# Editing a nanobody against an ABM domain-containing protein

A helical glutamate stands out among the aromatic and aliphatic side chains at this site on the target, an ABM domain-containing protein. The starting nanobody covers that helix, the following loop and a strand.

Target sequence: MINIVAKITPNAALFTECKGRLQQMLQPTLAEPGCIRFELYEDLDQQCLFLIEKFASQAALDEHYQQPYVKEVFAFYESALALPVEINKLHMI

Starting nanobody: EVQLVESGGGVVQPGRSLRLSCAASGFTISSYNMHWVRQAPGKGLEWIGNILRDGTTYYNPSLKSLVTISRDDSTNTLYLQMNSLRAEDTAIYYCARNPALINGEVYPAFSSWGKGTLVTVSS

Structure prediction before any mutation:
């Protein structure tokens, strides 16, 4: 099991567009056989977005990163994020 | 084809300044947020800072007073100005389009990267 908390900090002018693109990624990601959890949250005070993710294995996560809809989001990040995306891989305690 | 070529590295004495360049081709540099990253010997990749499309800059808090990132859109070139260099600043310096942080460390698999330029701070 791979547990991830990702923090996405868009440029303020692009927050709404970034949110929309991440929302469009939800359904195809949840349809992936290896995806157990994929939820999008926003922190309105800080204008950042969080993804709460769980994948069955590292191989499932690697397959997720190879999907064209994921690659499109990372391409968007190149022009839209104020800070590098922060991906935190976690162990349940 | 996207290419990033760093230059300006070399041996420099402690306390001196150095400006690194990153020549970009295959894309317009002002259409992307551009980043500087470094790797000291035996260490992981460290994010230095960026410059956004609109010219806004962000820096690693530990380096903020020592570095300045700028861009020349007419020459499609990114710059890193480093001041008051220390032995701990010895590293290979890279420019990148979209680094990601995995557990606090820069992860190269998600970004276009240059080959790097070596800076050695030595007396």

All structures and changes in binding described here are computed, not measured. Residues are numbered sequentially along each chain, not by an antibody scheme. Each round edits the incumbent, the best design so far.

## Round 1: Asn98Trp/Pro99Val

In the binder's CDR3, Asn98 hydrogen-bonds to the backbone of target Phe74 and lies against Glu78, while Pro99 grazes target Pro84 and Val85. Once Asn98Trp/Pro99Val is in the sequence, predicted affinity is higher, and the variant becomes the incumbent. Trp98 meets target Phe74, Tyr77, Glu78 and Val85, and Val99 rests on target Pro84. Added nonpolar burial may explain the pair's gain.

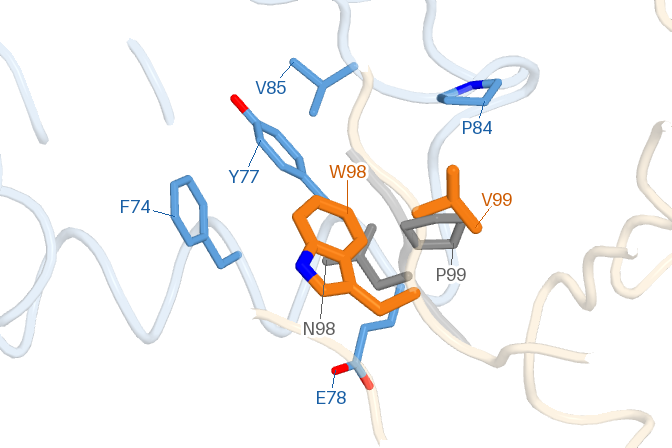
Asn98Trp/Pro99Val near Phe74, Tyr77 and Pro84, with old side chains gray, new ones orange and these target residues blue. The close-ups each come from a single predicted structure, whose polar contacts are dashed; the text goes by what most predictions agree on, which may be fewer bonds.

## Round 2: Arg53Thr/Trp98Leu/Ala100Met

Arg53 in CDR2 touches target Ser79 and bonds to its backbone, Trp98 spans the target's helix and strand, and Ala100 skims target Val85. Adding Arg53Thr/Trp98Leu/Ala100Met is expected to tighten binding, and all three carry forward. Thr53 makes little contact, Leu98 keeps target Tyr77, and Met100 reaches target Phe74 and Val85. Binder Val99 gains a backbone hydrogen bond with target Val85, so better strand pairing may contribute.

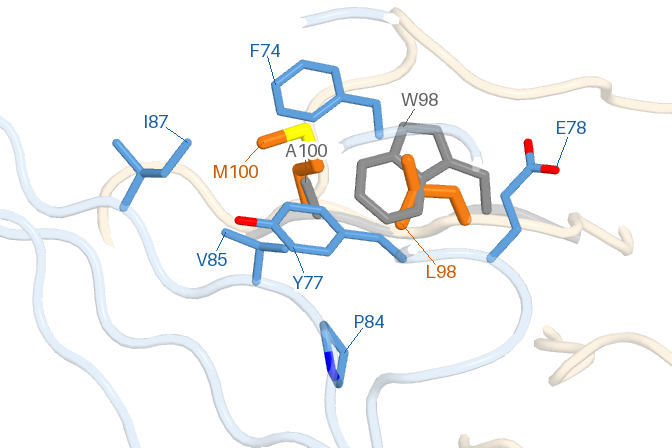
Trp98Leu/Ala100Met beside target Phe74, Tyr77 and Val85.

## Round 3: Arg97Pro/Ile102Pro

In CDR3, Arg97 forms a salt bridge with target Glu78, and Ile102 leans on target Ile87 and Lys89. With Arg97Pro/Ile102Pro, the binder is predicted to bind far less tightly, so the incumbent stays. No reliable complex emerges. Proline carries neither a charge nor a backbone NH, so it could both remove the bridge and distort the loop.

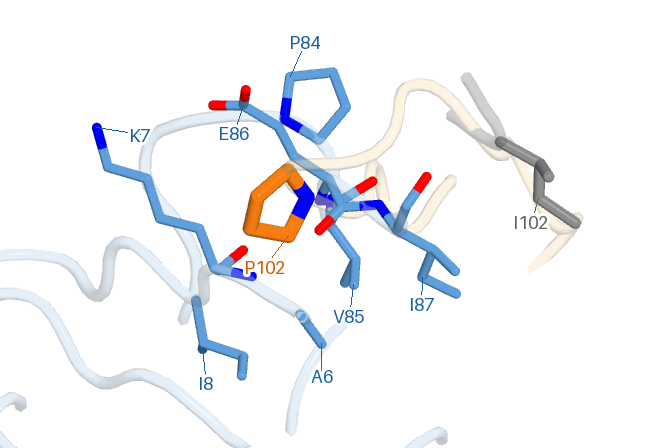
Ile102Pro, superimposed on the earlier design's pose, near target Val85, Glu86 and Ile87.

## Round 4: Met100Tyr

Binder Met100 contacts target Phe74 and Val85. Swapping in Met100Tyr leaves a weaker predicted binder, which is set aside. Tyr100 retains only Val85, and binder Val99 loses its backbone bond to that residue. The rigid ring is probably too bulky here.

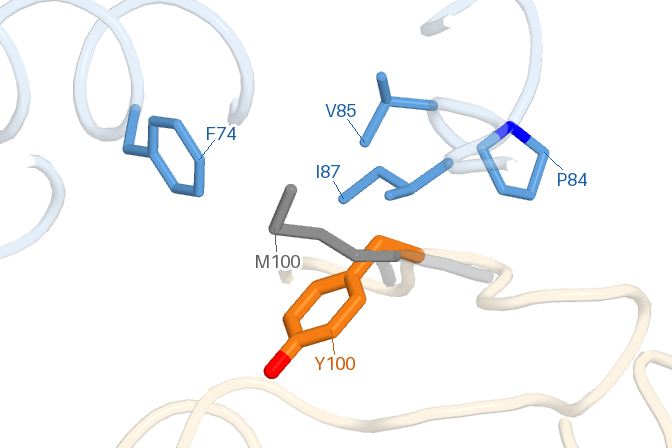
Met100Tyr beside target Phe74 and Val85.

## Round 5: Asn103Gly

Asn103 in CDR3 hydrogen-bonds to the backbones of target Ile87 and Lys89. The Asn103Gly variant, modelled with the target, seemingly binds about as well and is not adopted. Gly103 keeps the main-chain bond with target Ile87, but both it and binder Ile102 lose target Lys89, suggesting that those lysine contacts add little.

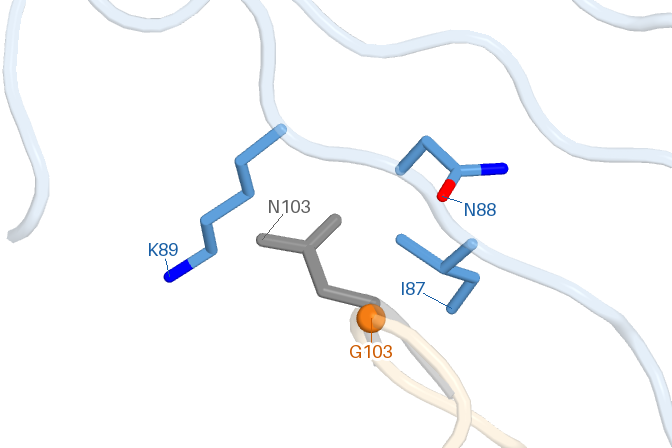
Asn103Gly along target Ile87, Asn88 and Lys89.

## Round 6: Tyr32His

Tyr32 in CDR1 lies against target Glu78. Once Tyr32His is in place, computed affinity is lower, and tyrosine stays. Histidine touches the same residue, so the contacts do not explain the loss.

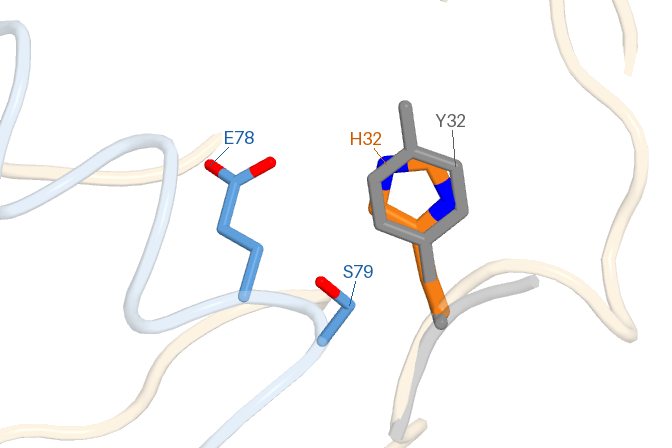
Tyr32His next to target Glu78 and Ser79.

## Round 7: Tyr58Phe/Ile102Thr

Tyr58 in CDR2 covers target Ala82 and Leu83, and Ile102 meets target Ile87 and Lys89. Adding Tyr58Phe/Ile102Thr should make little difference to predicted binding, and the incumbent remains. Phe58 keeps both contacts, so the hydroxyl seems dispensable. Thr102 loses target Ile87 and binder Val99 loses its backbone bond, at no evident net cost.

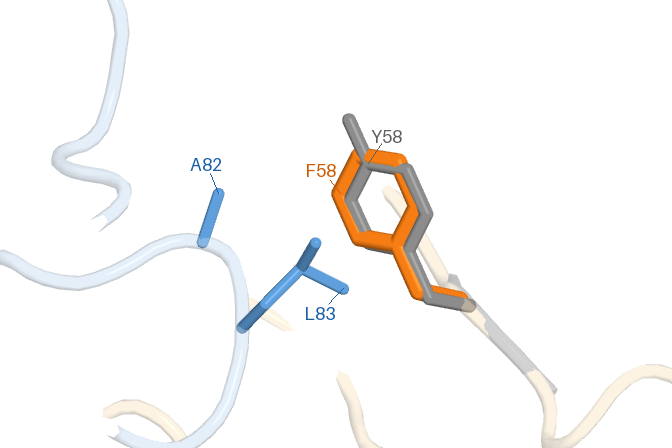
Tyr58Phe over target Ala82 and Leu83.

## Round 8: Arg97Lys/Val99Met/Leu101Tyr

Arg97 bridges to target Glu78, while Val99 and Leu101 touch target Pro84 and pair with the strand backbone. With Arg97Lys/Val99Met/Leu101Tyr, modelled binding appears far weaker, and the edits are dropped. The variant cannot be placed with confidence. Lysine's shorter reach or crowding by the larger side chains could be responsible.

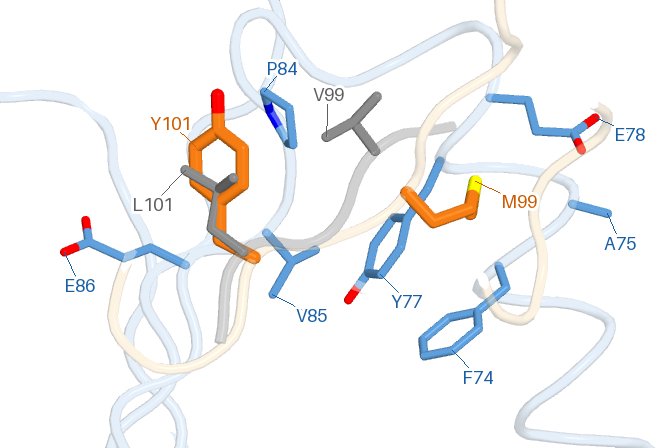
Val99Met/Leu101Tyr near target Phe74, Pro84 and Glu86.

## Round 9: Val99Ser

Binder Val99 touches target Pro84 and shares a backbone bond with Val85. Swapping in Val99Ser is predicted to leave a weaker binder, so valine stays. Ser99 keeps that bond but sits against target Phe74, Tyr77 and Glu78, bonding to the Phe74 backbone. Nearby contacts shift, and binder Tyr32 leaves target Glu78. Burying a hydroxyl may cost more than its new bond repays.

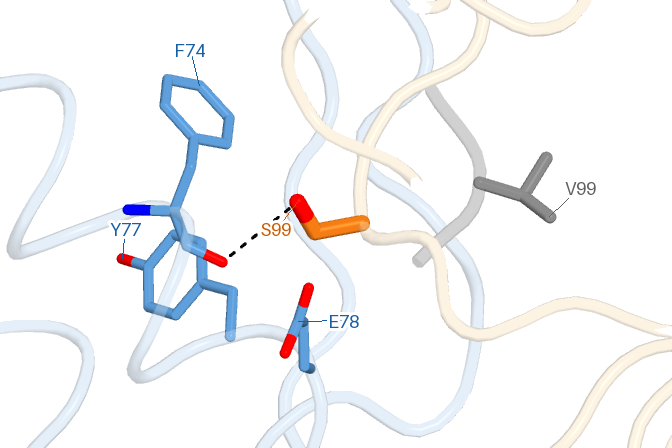
Val99Ser near target Phe74, Tyr77 and Glu78, with the old binder superimposed on the new pose.

## Round 10: His35Met/Leu101Phe

His35 in CDR1 and Leu101 in CDR3 both touch target Pro84, and the leucine also reaches target Glu86. The modelled His35Met/Leu101Phe variant is seemingly a much weaker binder and is discarded. Met35 has no stable contact, while Phe101 keeps Pro84 and its backbone bonds but loses Glu86. Either edit may spoil the fit around the target proline.

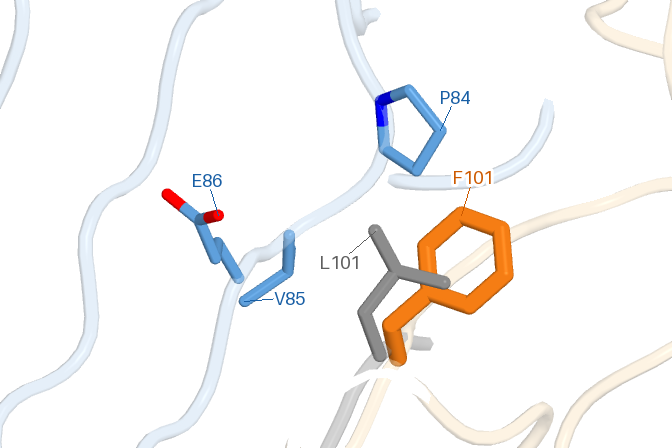
Leu101Phe against target Pro84, Val85 and Glu86.

## Round 11: Ser31Asp/Ile102Asp/Phe110Gly

Ser31 in CDR1 brushes target Ser79, Ile102 contacts target Ile87 and Lys89, and Phe110 in CDR3 meets target Tyr65 and Phe74. Once Ser31Asp/Ile102Asp/Phe110Gly is introduced, expected affinity is lower, and the incumbent holds. Asp31 stays peripheral, Asp102 keeps only Lys89, and Gly110 scarcely reaches Phe74. Lost hydrophobic packing is a likely cause, although binder Tyr107 picks up target Tyr65.

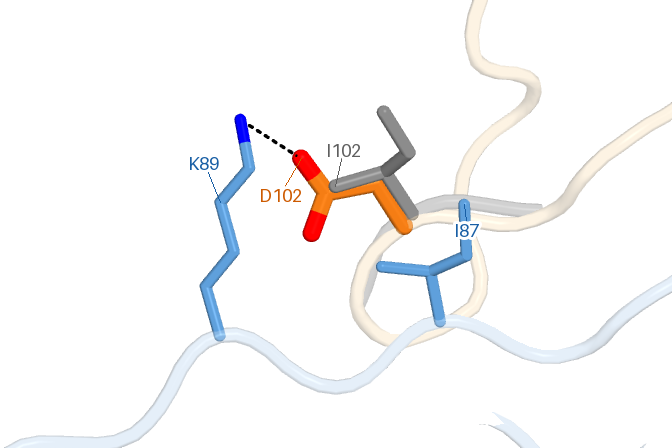
Ile102Asp beside target Ile87 and Lys89.

## Round 12: Met100Ala

Binder Met100 lies against target Phe74 and Val85. Adding Met100Ala is predicted to make binding tighter, and this return to the starting residue becomes the incumbent. Ala100 contacts target Val85 and Ile87, binder Val99 moves from target Pro84 to Phe74, and binder Leu98 takes up Pro84. A methyl group probably lets the loop settle closer, consistent with alanine outperforming methionine and methionine outperforming tyrosine. The gain in round 2 thus appears to come from its other edits.

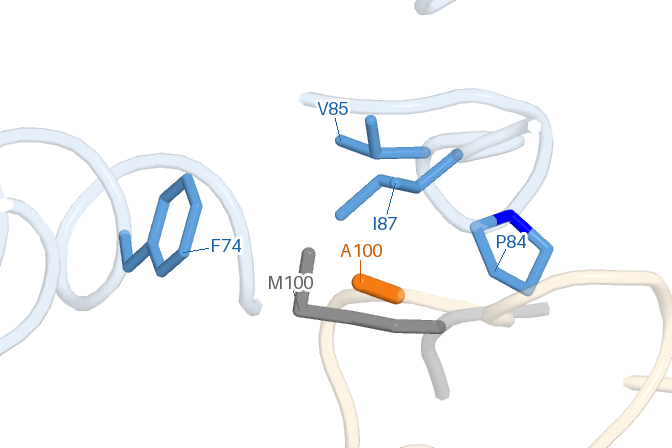
Met100Ala among target Phe74, Val85 and Ile87.

## Round 13: Arg97Gln

Binder Arg97 pairs its charge with target Glu78. With Arg97Gln, the binder is computed to bind far less tightly, so arginine is retained. Neutral Gln97 hardly reaches the glutamate, and neighbouring contacts rearrange. This lone edit gives the clearest evidence that the salt bridge matters.

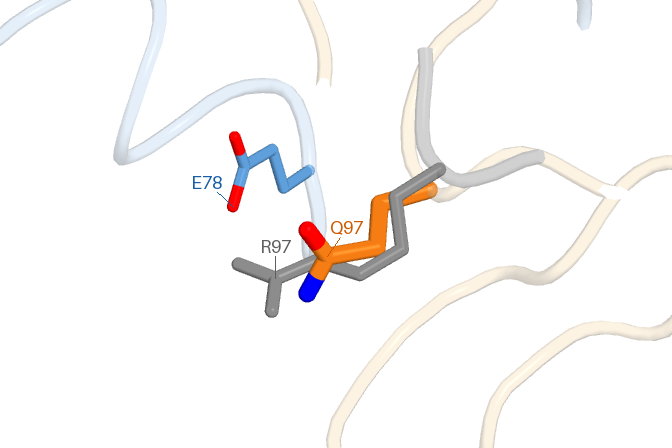
Arg97Gln facing target Glu78.

## Round 14: Arg97Leu/Ile102Leu/Tyr107Trp

Arg97 holds target Glu78, Ile102 touches target Ile87 and Lys89, and Tyr107 in CDR3 has no consistent partner. Swapping in Arg97Leu/Ile102Leu/Tyr107Trp leaves a far weaker predicted binder, which is rejected. Leu97 loses the bridge, Leu102 keeps both contacts, and Trp107 reaches target Ile87. The extra packing apparently cannot replace the charge pair, though the edits are not separated.

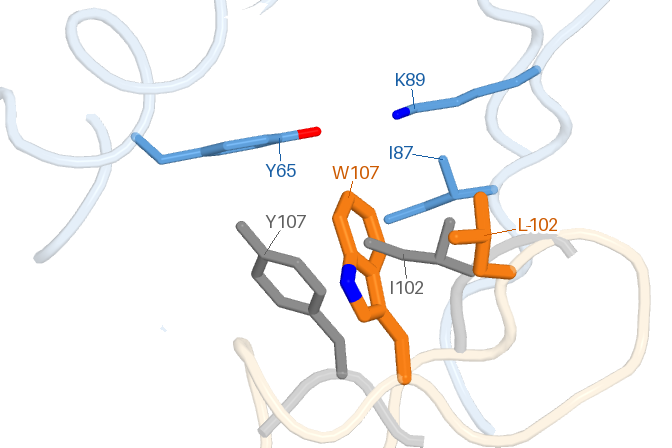
Ile102Leu/Tyr107Trp near target Tyr65, Ile87 and Lys89.

## Round 15: Val99Leu/Ala100Gly/Phe110Asp

Val99 contacts target Phe74 and Tyr77, Ala100 meets target Val85 and Ile87, and Phe110 covers target Tyr65 and Phe74. The Val99Leu/Ala100Gly/Phe110Asp variant, as modelled, binds much more weakly and is not kept. Leu99 adds target Glu78, but Gly100 makes only glancing contact and Asp110 none that lasts. Stripping nonpolar groups from this hydrophobic patch plausibly explains the loss.

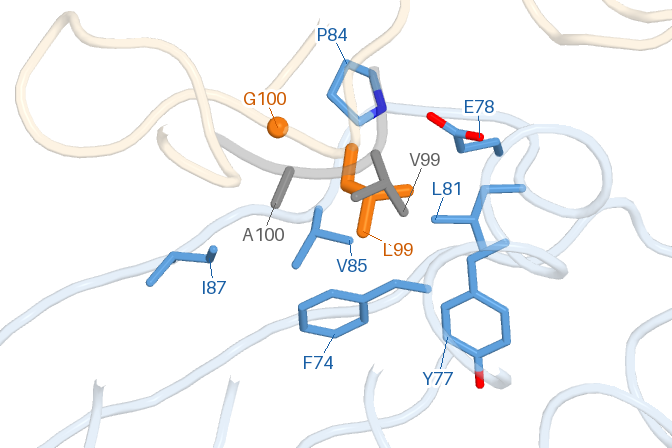
Val99Leu/Ala100Gly near target Phe74, Tyr77 and Val85.

## Round 16: Ile102Leu/Asn103Phe

Binder Ile102 rests on target Ile87 and Lys89, and binder Asn103 bonds to both backbones. Once Ile102Leu/Asn103Phe is in the sequence, predicted affinity is far lower, and the incumbent stands. Leu102 keeps its contacts, while Phe103 trades the Lys89 bond for packing against target Asn88 and Lys89. Glycine lost that bond harmlessly, so the ring's bulk or leucine's shape is a likelier cause.

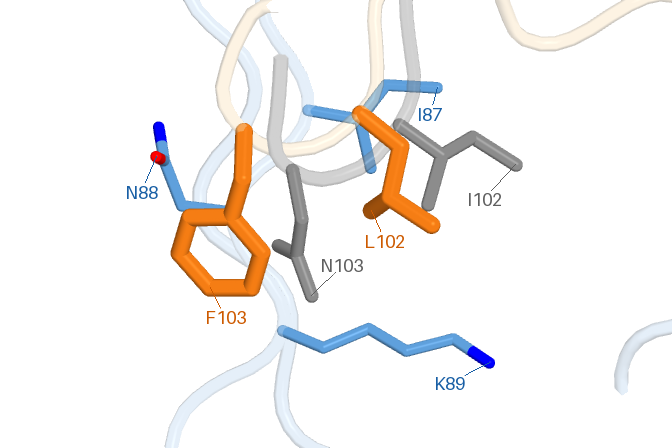
Ile102Leu/Asn103Phe along target Ile87, Asn88 and Lys89.

## Final design: Arg53Thr/Asn98Leu/Pro99Val

The best design comes from round 12. It is predicted to bind far better than the start, with moderate confidence in its interface.

Final sequence: EVQLVESGGGVVQPGRSLRLSCAASGFTISSYNMHWVRQAPGKGLEWIGNILTDGTTYYNPSLKSLVTISRDDSTNTLYLQMNSLRAEDTAIYYCARLVALINGEVYPAFSSWGKGTLVTVSS

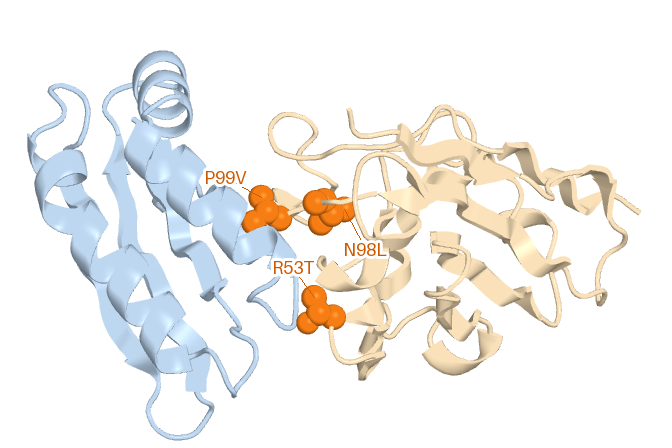
The final complex, with the target pale blue, the binder pale orange and the Arg53Thr/Asn98Leu/Pro99Val side chains as orange spheres.

## What this target wants from a binder

The predictions favor binder Arg97 paired with target Glu78, with Tyr32 alongside. They also favor a CDR3 whose backbone, at positions 99, 101 and 103, pairs with target Val85 and Ile87. Its side chains do best when nonpolar and modest in size: valine at 99, alanine at 100 and, on evidence from combined edits, leucine at 98 and 101. Combined edits likewise support keeping binder His35 on target Pro84 and binder Phe110 on target Tyr65 and Phe74.

The binder appears to tolerate Phe58 with Thr102, or Gly103. The predictions disfavor removing the charge at 97, placing serine at 99 or adding bulk at 100. Less directly, they argue against prolines at 97 and 102, aromatic rings at 101 or 103, and aspartate where the binder meets hydrophobic target surface.